# Tuning a minibinder against a Daphnia Reelin domain-containing protein

The target is a Reelin domain-containing protein from Daphnia.

Target sequence: MFKYVCLSLSLFLLALNGNLVQGTPTGAPLIACADMTPQHGVPPQNSTSPFGTTPSSTSIAQGSTITLTLTGSGTFKGFLVIAFDNANQAAPIGVFSAVSSGQTLNCRTGPTPMNAATHIDNLDKTSVTMDWTAPAGFVGTVLIKTSFVQDVATFWVATESTLITVA

Starting binder: SLSDEELLRGHMAALREMSPERLEEAREALGDDPAVQKAARLAARYERGEKLSEEEKRDAIEGLAKVLEFFNF

Co-folded model of the target and the binder:
């Protein structure tokens, strides 16, 4: 039965015989930084996201720190949060910290560390908070994009926040 | 909406693209889960070209979904 090592999926699935071990789910993989899409092999929901991202203020000084709150109708298990210059969304801006039920990522799509926030477990969440710090010297408009995963087949990609004005 | 066949193929494709590191984490956490073990056997049969019954497709989907849901991204 286990004579062949020809397919990575088949090898993985045939080798599933480990004992219970201490392990934690990792958050979003770094490859997700580019398109913010859960790799579940099914399309995202076309509907309006029941979850959103609320900044503690939408008019802030450059270099200041605000709190972002992820909430909505029901629960979600996974998330990926990235902030963008609304006028040029090619790269993440600013720095995340203090992610409740989560961690930060160093997305290579931008130069700064801790430029994304993601979950650290697969538990149901009703509210997640994090701090975000605007880049020093940045003046403009910020858009927060958040992907929410309710379950393996039910997720919304890059749901947009209200805009944040940075002066 | 996706048929069971489309969903099964999608989940199998997602696991095929998963990094070796994530696959090892899932094996360590879920290796003793009966639904995951059953799905592994059903997926192997499906990859060899065997036809699965509708119940077998649903069982395969259930176990593969547990692996994907472990990461939720």
């Amino acid at each position: 039965m286990f004579k062949y090592v020809c397919l990575s999926l088949s090898l993985f699935l045939l080798a599933l015989n480990g004992n219970l071990v201490q392990g934690t789910p990792t958050g979003a993989p770094l490859i997700a930084c580019a398109d913010m899409t859960p790799q579940h092999g099914v399309p995202p929901q076309n509907s309006t996201s029941p979850f959103g991202t609320t900044p503690s203020s939408t008019s802030i000084a450059q270099g200041s720190t605000i709190t972002l709150t992820l909430t909505g109708s029901g629960t979600f298990k996974g998330f990926l949060v990235i902030a963008f210059d609304n006028a040029n969304q090619a790269a993440p801006i600013g720095v995340f910290s203090a992610v409740s039920s989560g961690q930060t990522l160093n997305c290579r799509t931008g130069p700064t560390p801790m430029n994304a926030a993601t979950h650290i477990d697969n538990l149901d969440k009703t509210s997640v908070t994090m701090d975000w710090t605007a880049p020093a010297g940045f003046v403009g408009t910020v858009l927060i994009k958040t992907s929410f995963v309710q379950d393996v087949a039910t997720f919304w990609v890059a749901t947009e926040s209200t805009l944040i004005t940075v002066a | 909406s996706l048929s069971d066949e489309e969903l099964l193929r999608g989940h199998m494709a997602a696991l095929r693209e998963m990094s070796p590191e994530r696959l090892e984490e899932a094996r360590e956490a879920l290796g003793d889960d009966p639904a995951v073990q059953k799905a592994a056997r059903l997926a192997a049969r499906y990859e060899r070209g065997e036809k699965l019954s509708e119940e077998e497709k649903r069982d395969a989907i259930e176990g593969l979904a547990k692996v994907l849901e472990f990461f939720n991204f």

All structures and binding changes described here are a computational model's predictions, not experimental observations.

## The first helix and the C-terminal tail

The first candidate carries H11→F in the binder's first helix. The original histidine rests against target V152 and hydrogen bonds to the backbone of target H40. By the model, this candidate is far more likely to bind, and it becomes the current lead. F11 gives up the hydrogen bond but touches both V42 and V152 on the target, while binder N72 gains contact with target H119. A nonpolar ring probably suits these valines better than a polar imidazole does.

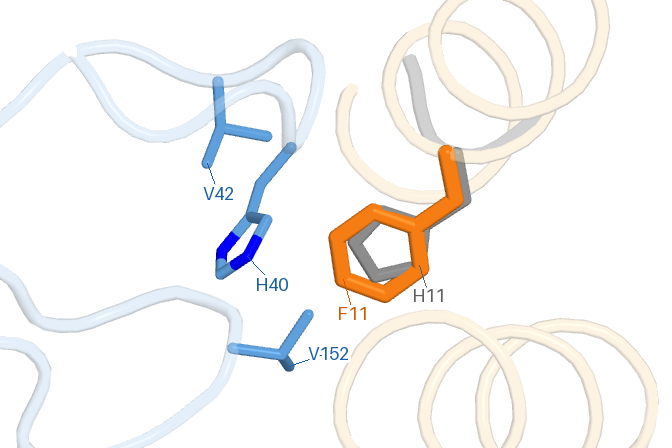
H11→F, with the old side chain in gray, the new one in orange, and target H40, V42 and V152 in blue. Throughout, dashed lines are the polar contacts of just the one model drawn; the description keeps to bonds found in a majority of the models.

Next comes F73→L, at the binder's C-terminus. The phenylalanine sits among target A28, P29, A32, M36, T37, P38, F79, L80, H119, S147 and V149, and its backbone hydrogen bonds to target Q39 and H40. The mutation is predicted to be severely damaging, and the model can no longer place the binder reliably. Leucine is hydrophobic too, so this pocket may need the size and flat shape of the ring.

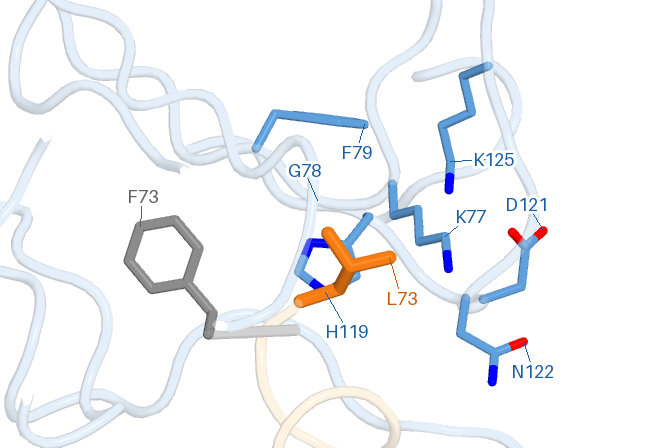
F73→L, overlaid on the earlier pose, with target residues including K77, F79 and H119.

## The second helix and its neighbors

L2→F and R22→G arrive together. In the binder's N-terminal loop, L2 touches target V42 and P43. In its second helix, R22 lies against target P29 and hydrogen bonds to the backbone of target G27. The model rates this candidate much less likely to bind and finds no dependable pose. Glycine removes the arginine side chain and may loosen the helix, though the bulkier F2 could also be responsible.

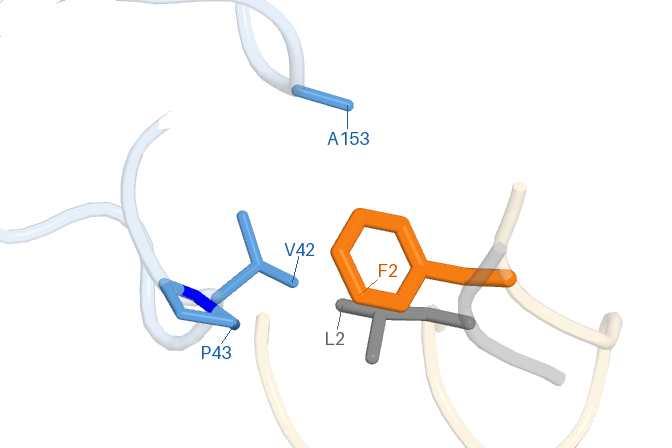
L2→F beside target V42, P43 and A153.

Another candidate combines R22→K with L64→Y and L68→M in the fourth helix. Binder R22 meets target G27 and P29, L68 touches target V152, and L64 has no stable partner. The set is predicted to be highly damaging, leaving the binder's placement uncertain. Lysine keeps the charge but may not reproduce arginine's hydrogen bonding geometry, although the three mutations cannot be separated here.

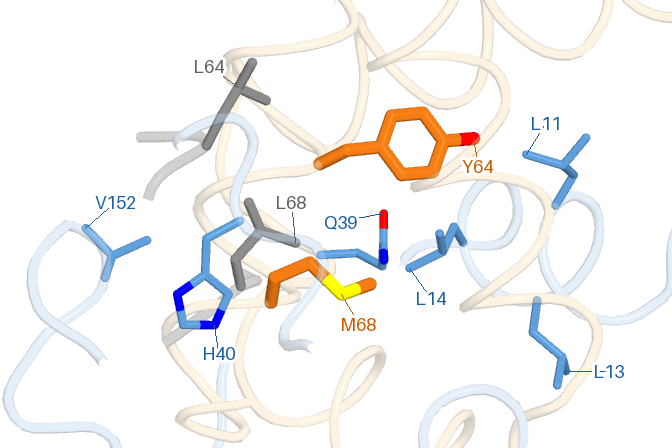
L68→M and L64→Y, with target residues including L14, H40 and V152.

A44→T changes a third-helix residue that only grazes target L13, while F73→I changes the ring lodged among target P29, M36 and F79. Binding is far less likely, by the model, and no convincing complex emerges. Given the leucine result, loss of the ring is the likelier cause.

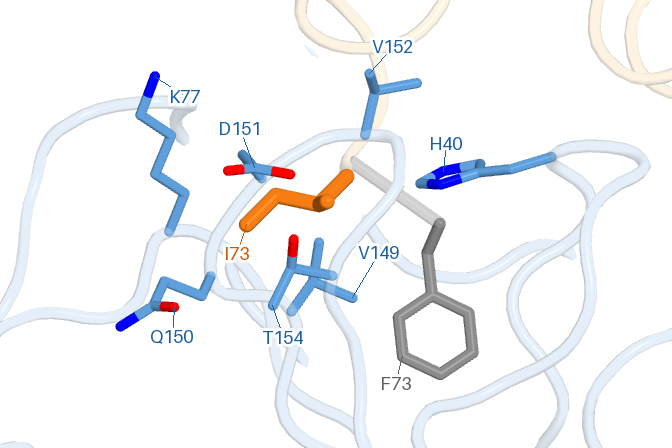
F73→I, overlaid on the earlier pose, with target residues including H40, K77 and V149.

The next pair is L23→H and L64→Y. Binder L23, in the second helix, touches target F12, while L64 has no lasting contact. This combination is predicted to be advantageous, and both mutations join the current lead. Neither new side chain holds on to the target, although binder L68 now reaches target H40, so the contacts do not readily explain the gain. Since Y64 is acceptable here, suspicion for the earlier triple mutant shifts toward R22→K or L68→M.

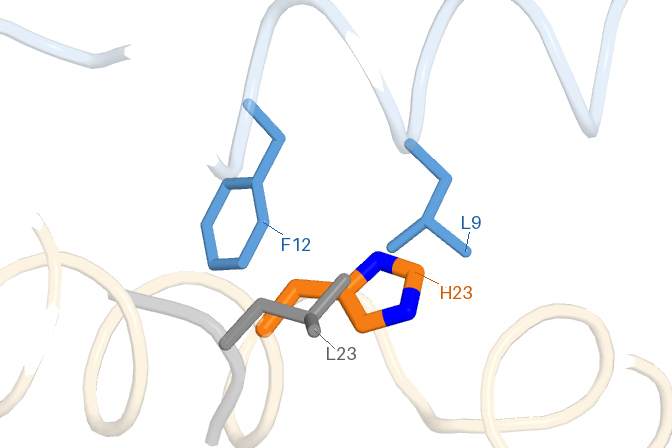
L23→H with target L9 and F12.

## The end of the fourth helix

R16→Q alters a first-helix position with no regular partner, and F71→H alters a residue whose backbone hydrogen bonds to target H119. The pair is predicted to be tolerated, with no clear change, so the current lead stays.

H71 keeps the backbone bond, lies against target P25 and T26, and hydrogen bonds to T26, including its backbone. Q16 meets target L7 and S8, binder R22 and E25 gain hydrogen bonds to target T26 and T24, and binder E28 touches target V21, while L68 loses target H40. The new polar contacts may only just repay the cost of shedding water.

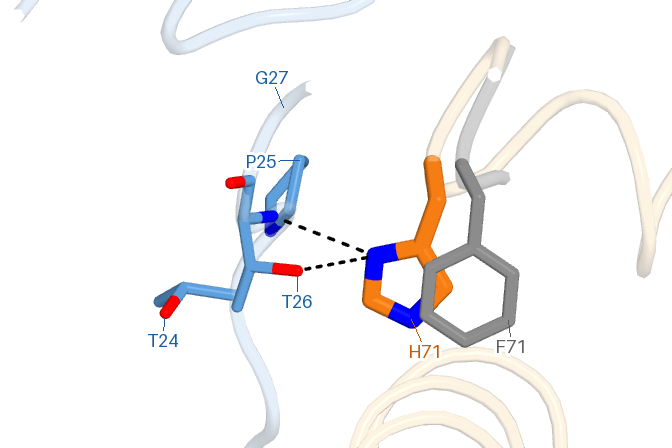
F71→H alongside target T24, P25, T26 and G27.

With F73→M, a flexible, sulfur-containing chain replaces the ring surrounded by target P29, M36, P38 and their neighbors. The mutation is predicted to be very damaging, and the model cannot settle on a pose. As with leucine, hydrophobic character alone seems insufficient.

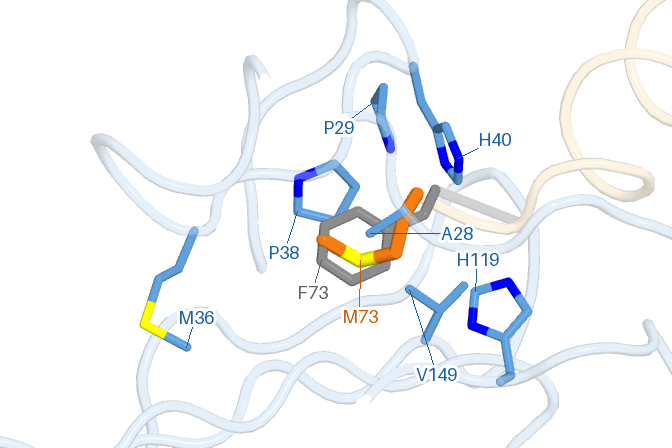
F73→M with target residues including P29, M36, P38 and H119.

A65→T, N72→H and F73→L then change the C-terminal region together. Binder A65 skims target V152, N72 touches target K77 and H119, and F73 fills its pocket. The model finds this candidate far less likely to bind and gives it no trustworthy placement. F73→L has a similar effect alone, and the added mutations do not rescue it.

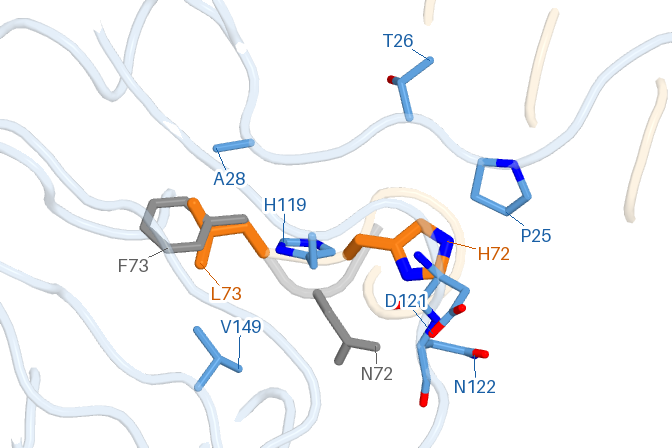
F73→L and N72→H, overlaid on the earlier pose, with target residues including T26, H119 and V149.

## The middle helices and the target's N-terminal stretch

E47→M replaces a third-helix glutamate that has no persistent target contact in the current lead. The change is predicted to be damaging. M47 forms a hydrogen bond to target K3, but through its backbone, which requires no methionine. Trading a helix-friendly charge for a possibly exposed hydrophobic group may be the cost.

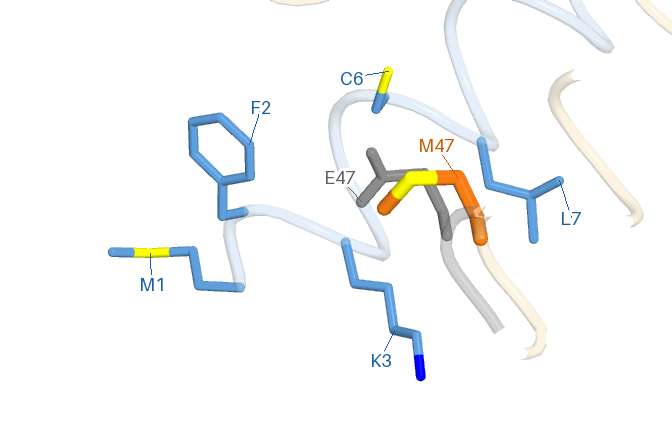
E47→M with target M1, F2, K3, C6 and L7.

Next are L2→M, R27→K and A44→L. Binder L2 touches target V42 and P43, R27 touches target A15, and A44 has no consistent partner. By the model, the candidate is less likely to bind. M2 keeps the same partners, K27 moves to target L16, and L44 remains unengaged. Binder E69 gains a hydrogen bond to the backbone of target V152 but also sits close to target D151, so repulsion between the acids might contribute.

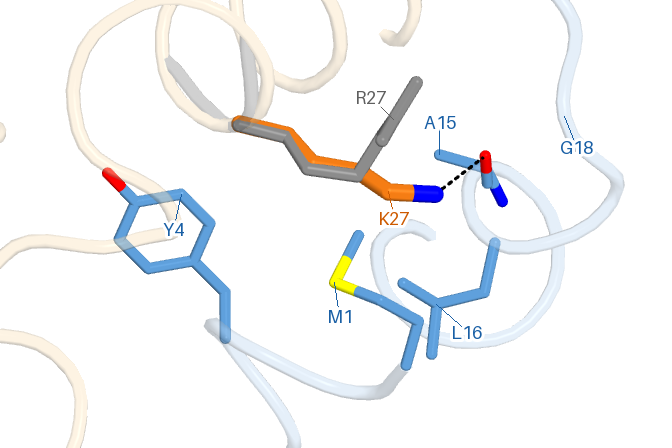
R27→K, with the old binder overlaid on the new pose, and target residues including A15, L16 and G18.

E24→L, A26→I and V36→I add hydrophobic bulk at binder positions that lack stable target contacts. Together they are predicted to be damaging. L24 reaches target V21, but neither isoleucine finds a partner, the pose shifts, and binder L68 loses target H40. The larger side chains may disturb how the binder's helices fit together.

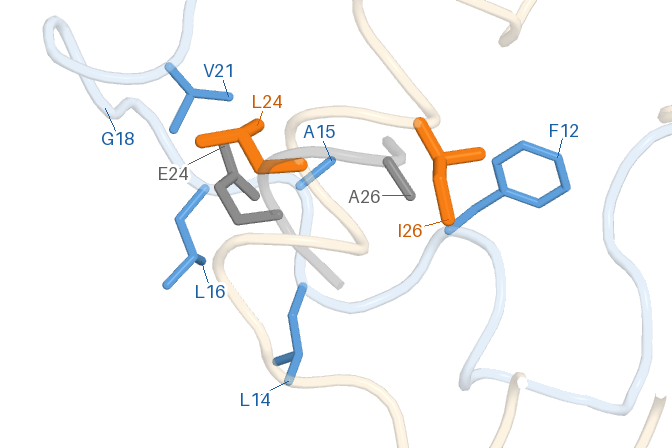
E24→L and A26→I, with target residues including F12, A15 and V21.

## Around the target loop from G23 to P29

R16→Q and F71→H return, now with E28→K. In the current lead, R16 has no firm contact, F71 bonds through its backbone to target H119, and E28 only brushes the target from G18 to Q22. This candidate is more likely to bind, by the model, and becomes the current lead with all three mutations.

K28 rests on target G23, and Q16 grazes target Y4. H71 again touches target P25 and hydrogen bonds to T26, while binder R22 engages target T26 and binder E25 bonds to the backbone of target T24. Because the other two mutations are neutral as a pair, E28→K appears to tip the balance, perhaps through lysine's longer reach or opposite charge. Whether it would help without them is untested.

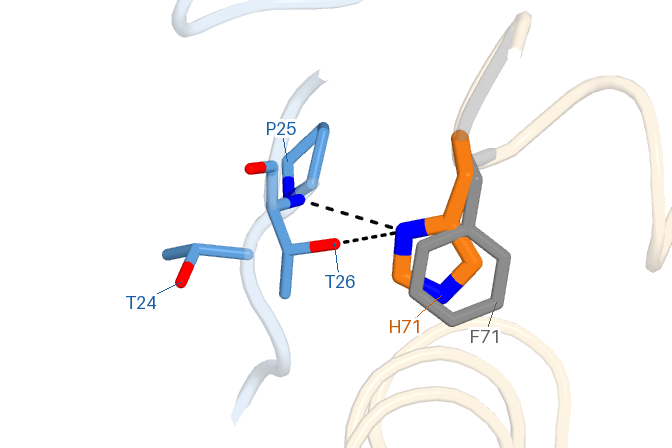
F71→H next to target T24, P25 and T26.

Q16→E puts a negative charge on the binder residue that lightly touches target Y4. It is predicted to be tolerated, with no real gain, and is not carried forward. E16 skims target C6 and L7, binder A40 picks up target L9, and binder L2 loses target P43. Position 16 seems too peripheral for its charge to matter much.

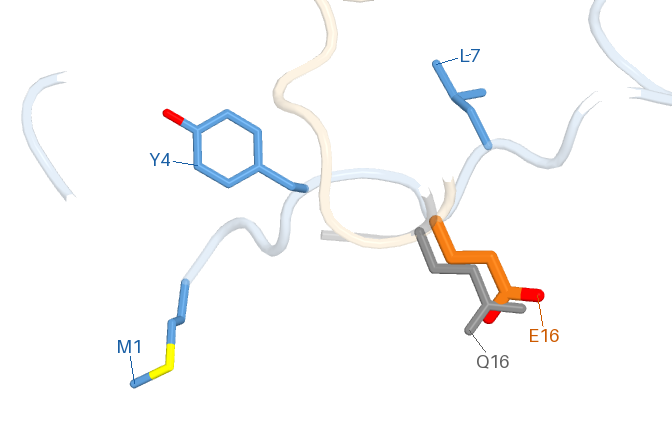
Q16→E with target M1, Y4 and L7.

Another candidate pairs R22→A with F73→H. Binder R22 now engages target T26, G27 and P29, and F73 still occupies its pocket. The model judges binding much less likely and offers no reliable pose. Alanine cannot make arginine's side-chain hydrogen bonds, and histidine, though aromatic, is smaller and more polar than phenylalanine. Either change could account for the loss.

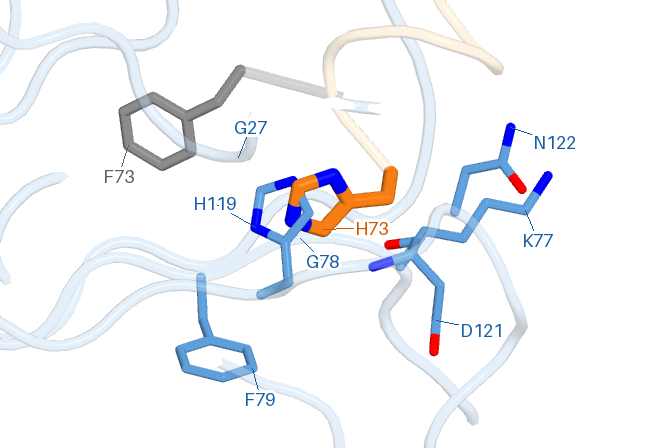
F73→H, overlaid on the earlier pose, with target residues including G27, F79 and H119.

G31→K adds a side chain in the loop after the binder's second helix, where glycine makes glancing contact with target A15. The mutation is predicted to be damaging. K31 finds no lasting partner, and binder R22 no longer nestles against target T26. Glycine may allow a turn that lysine makes less comfortably.

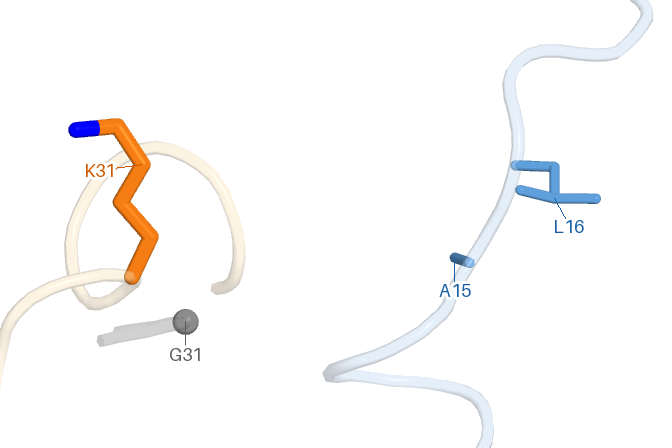
G31→K with target A15 and L16.

G10→R, R22→E and G31→D each alter the binder's charge. G10 just reaches target H40 and G41, R22 holds target T26, G27 and P29, and G31 brushes target A15. The combination is predicted to be strongly damaging, with no well-defined complex. Glutamate's side chain cannot donate hydrogen bonds as arginine's does, which is a plausible cause, but replacing either glycine could also introduce crowding or strain.

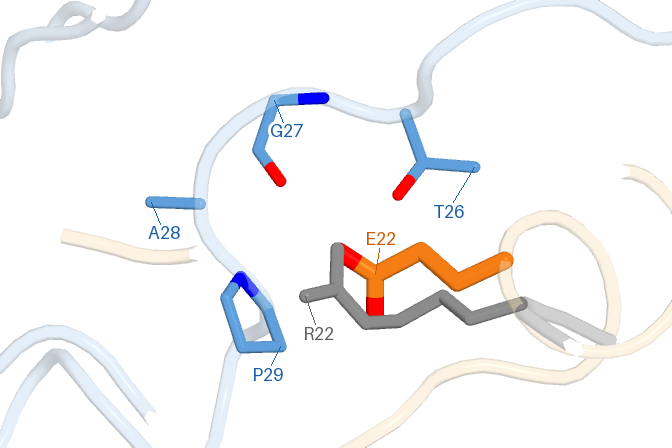
R22→E, overlaid on the earlier pose, with target T26, G27, A28 and P29.

F70→Y adds a hydroxyl to a fourth-helix ring that lies along target G23, T24 and P25, while its backbone hydrogen bonds to target N122. The model makes this candidate less likely to bind. Y70 keeps the ring contacts and adds hydrogen bonds to the backbone of target G23 and T24, but the bond to N122 disappears. Accommodating the hydroxyl may pull the residue out of its preferred position.

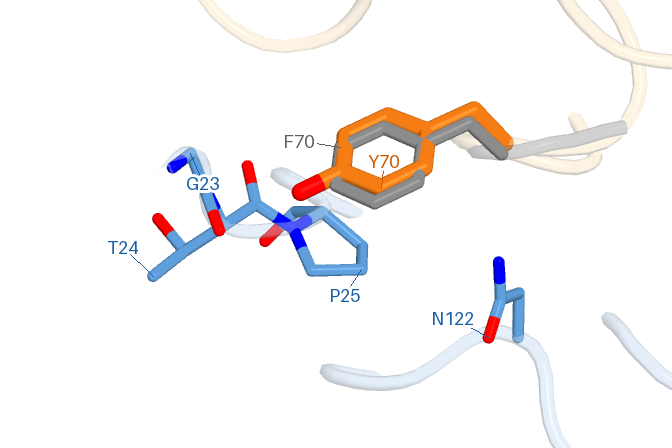
F70→Y with target G23, T24, P25 and N122.

## The whole interface

The best design is the current lead carrying H11→F, R16→Q, L23→H, E28→K, L64→Y and F71→H. By the model, it is far more likely to bind than the starting binder, and its interface is predicted with confidence.

Final binder: SLSDEELLRGFMAALQEMSPERHEEARKALGDDPAVQKAARLAARYERGEKLSEEEKRDAIEGYAKVLEFHNF

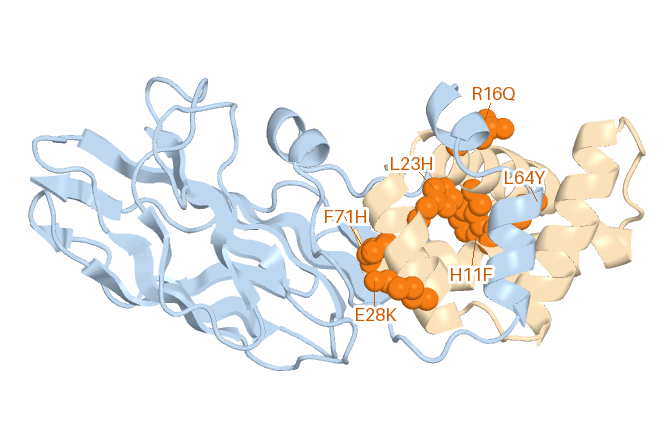
The final complex, with the target in pale blue, the binder in pale orange, and side chains that differ from the start as orange spheres.

Above all, the predictions favor phenylalanine at binder position 73, in the largely nonpolar pocket around target P29, M36, P38 and F79. Leucine and methionine are each predicted to be severely damaging there, as are combinations containing isoleucine or histidine. Nearby, the target surface formed by H40, V42, P43 and V152 suits hydrophobic side chains. Binder F11 is the clearest case, accompanied by L2, A14 and L68.

Along the target loop from G23 to P29, the predictions favor a mix of close packing and hydrogen bonds: phenylalanine over tyrosine at binder position 70, lysine at 28 alongside histidine at 71, and arginine at 22. Every candidate that replaces R22 is far less likely to bind, by the model, although each also carries other mutations.

The predictions argue against lysine in place of the binder's loop glycine G31, and generally against adding aliphatic bulk to the middle helices where there is no firm target contact. They also give little reason to chase extra hydrogen bonds for their own sake, since the shape and fit of the aromatic side chains appear to matter more to this target.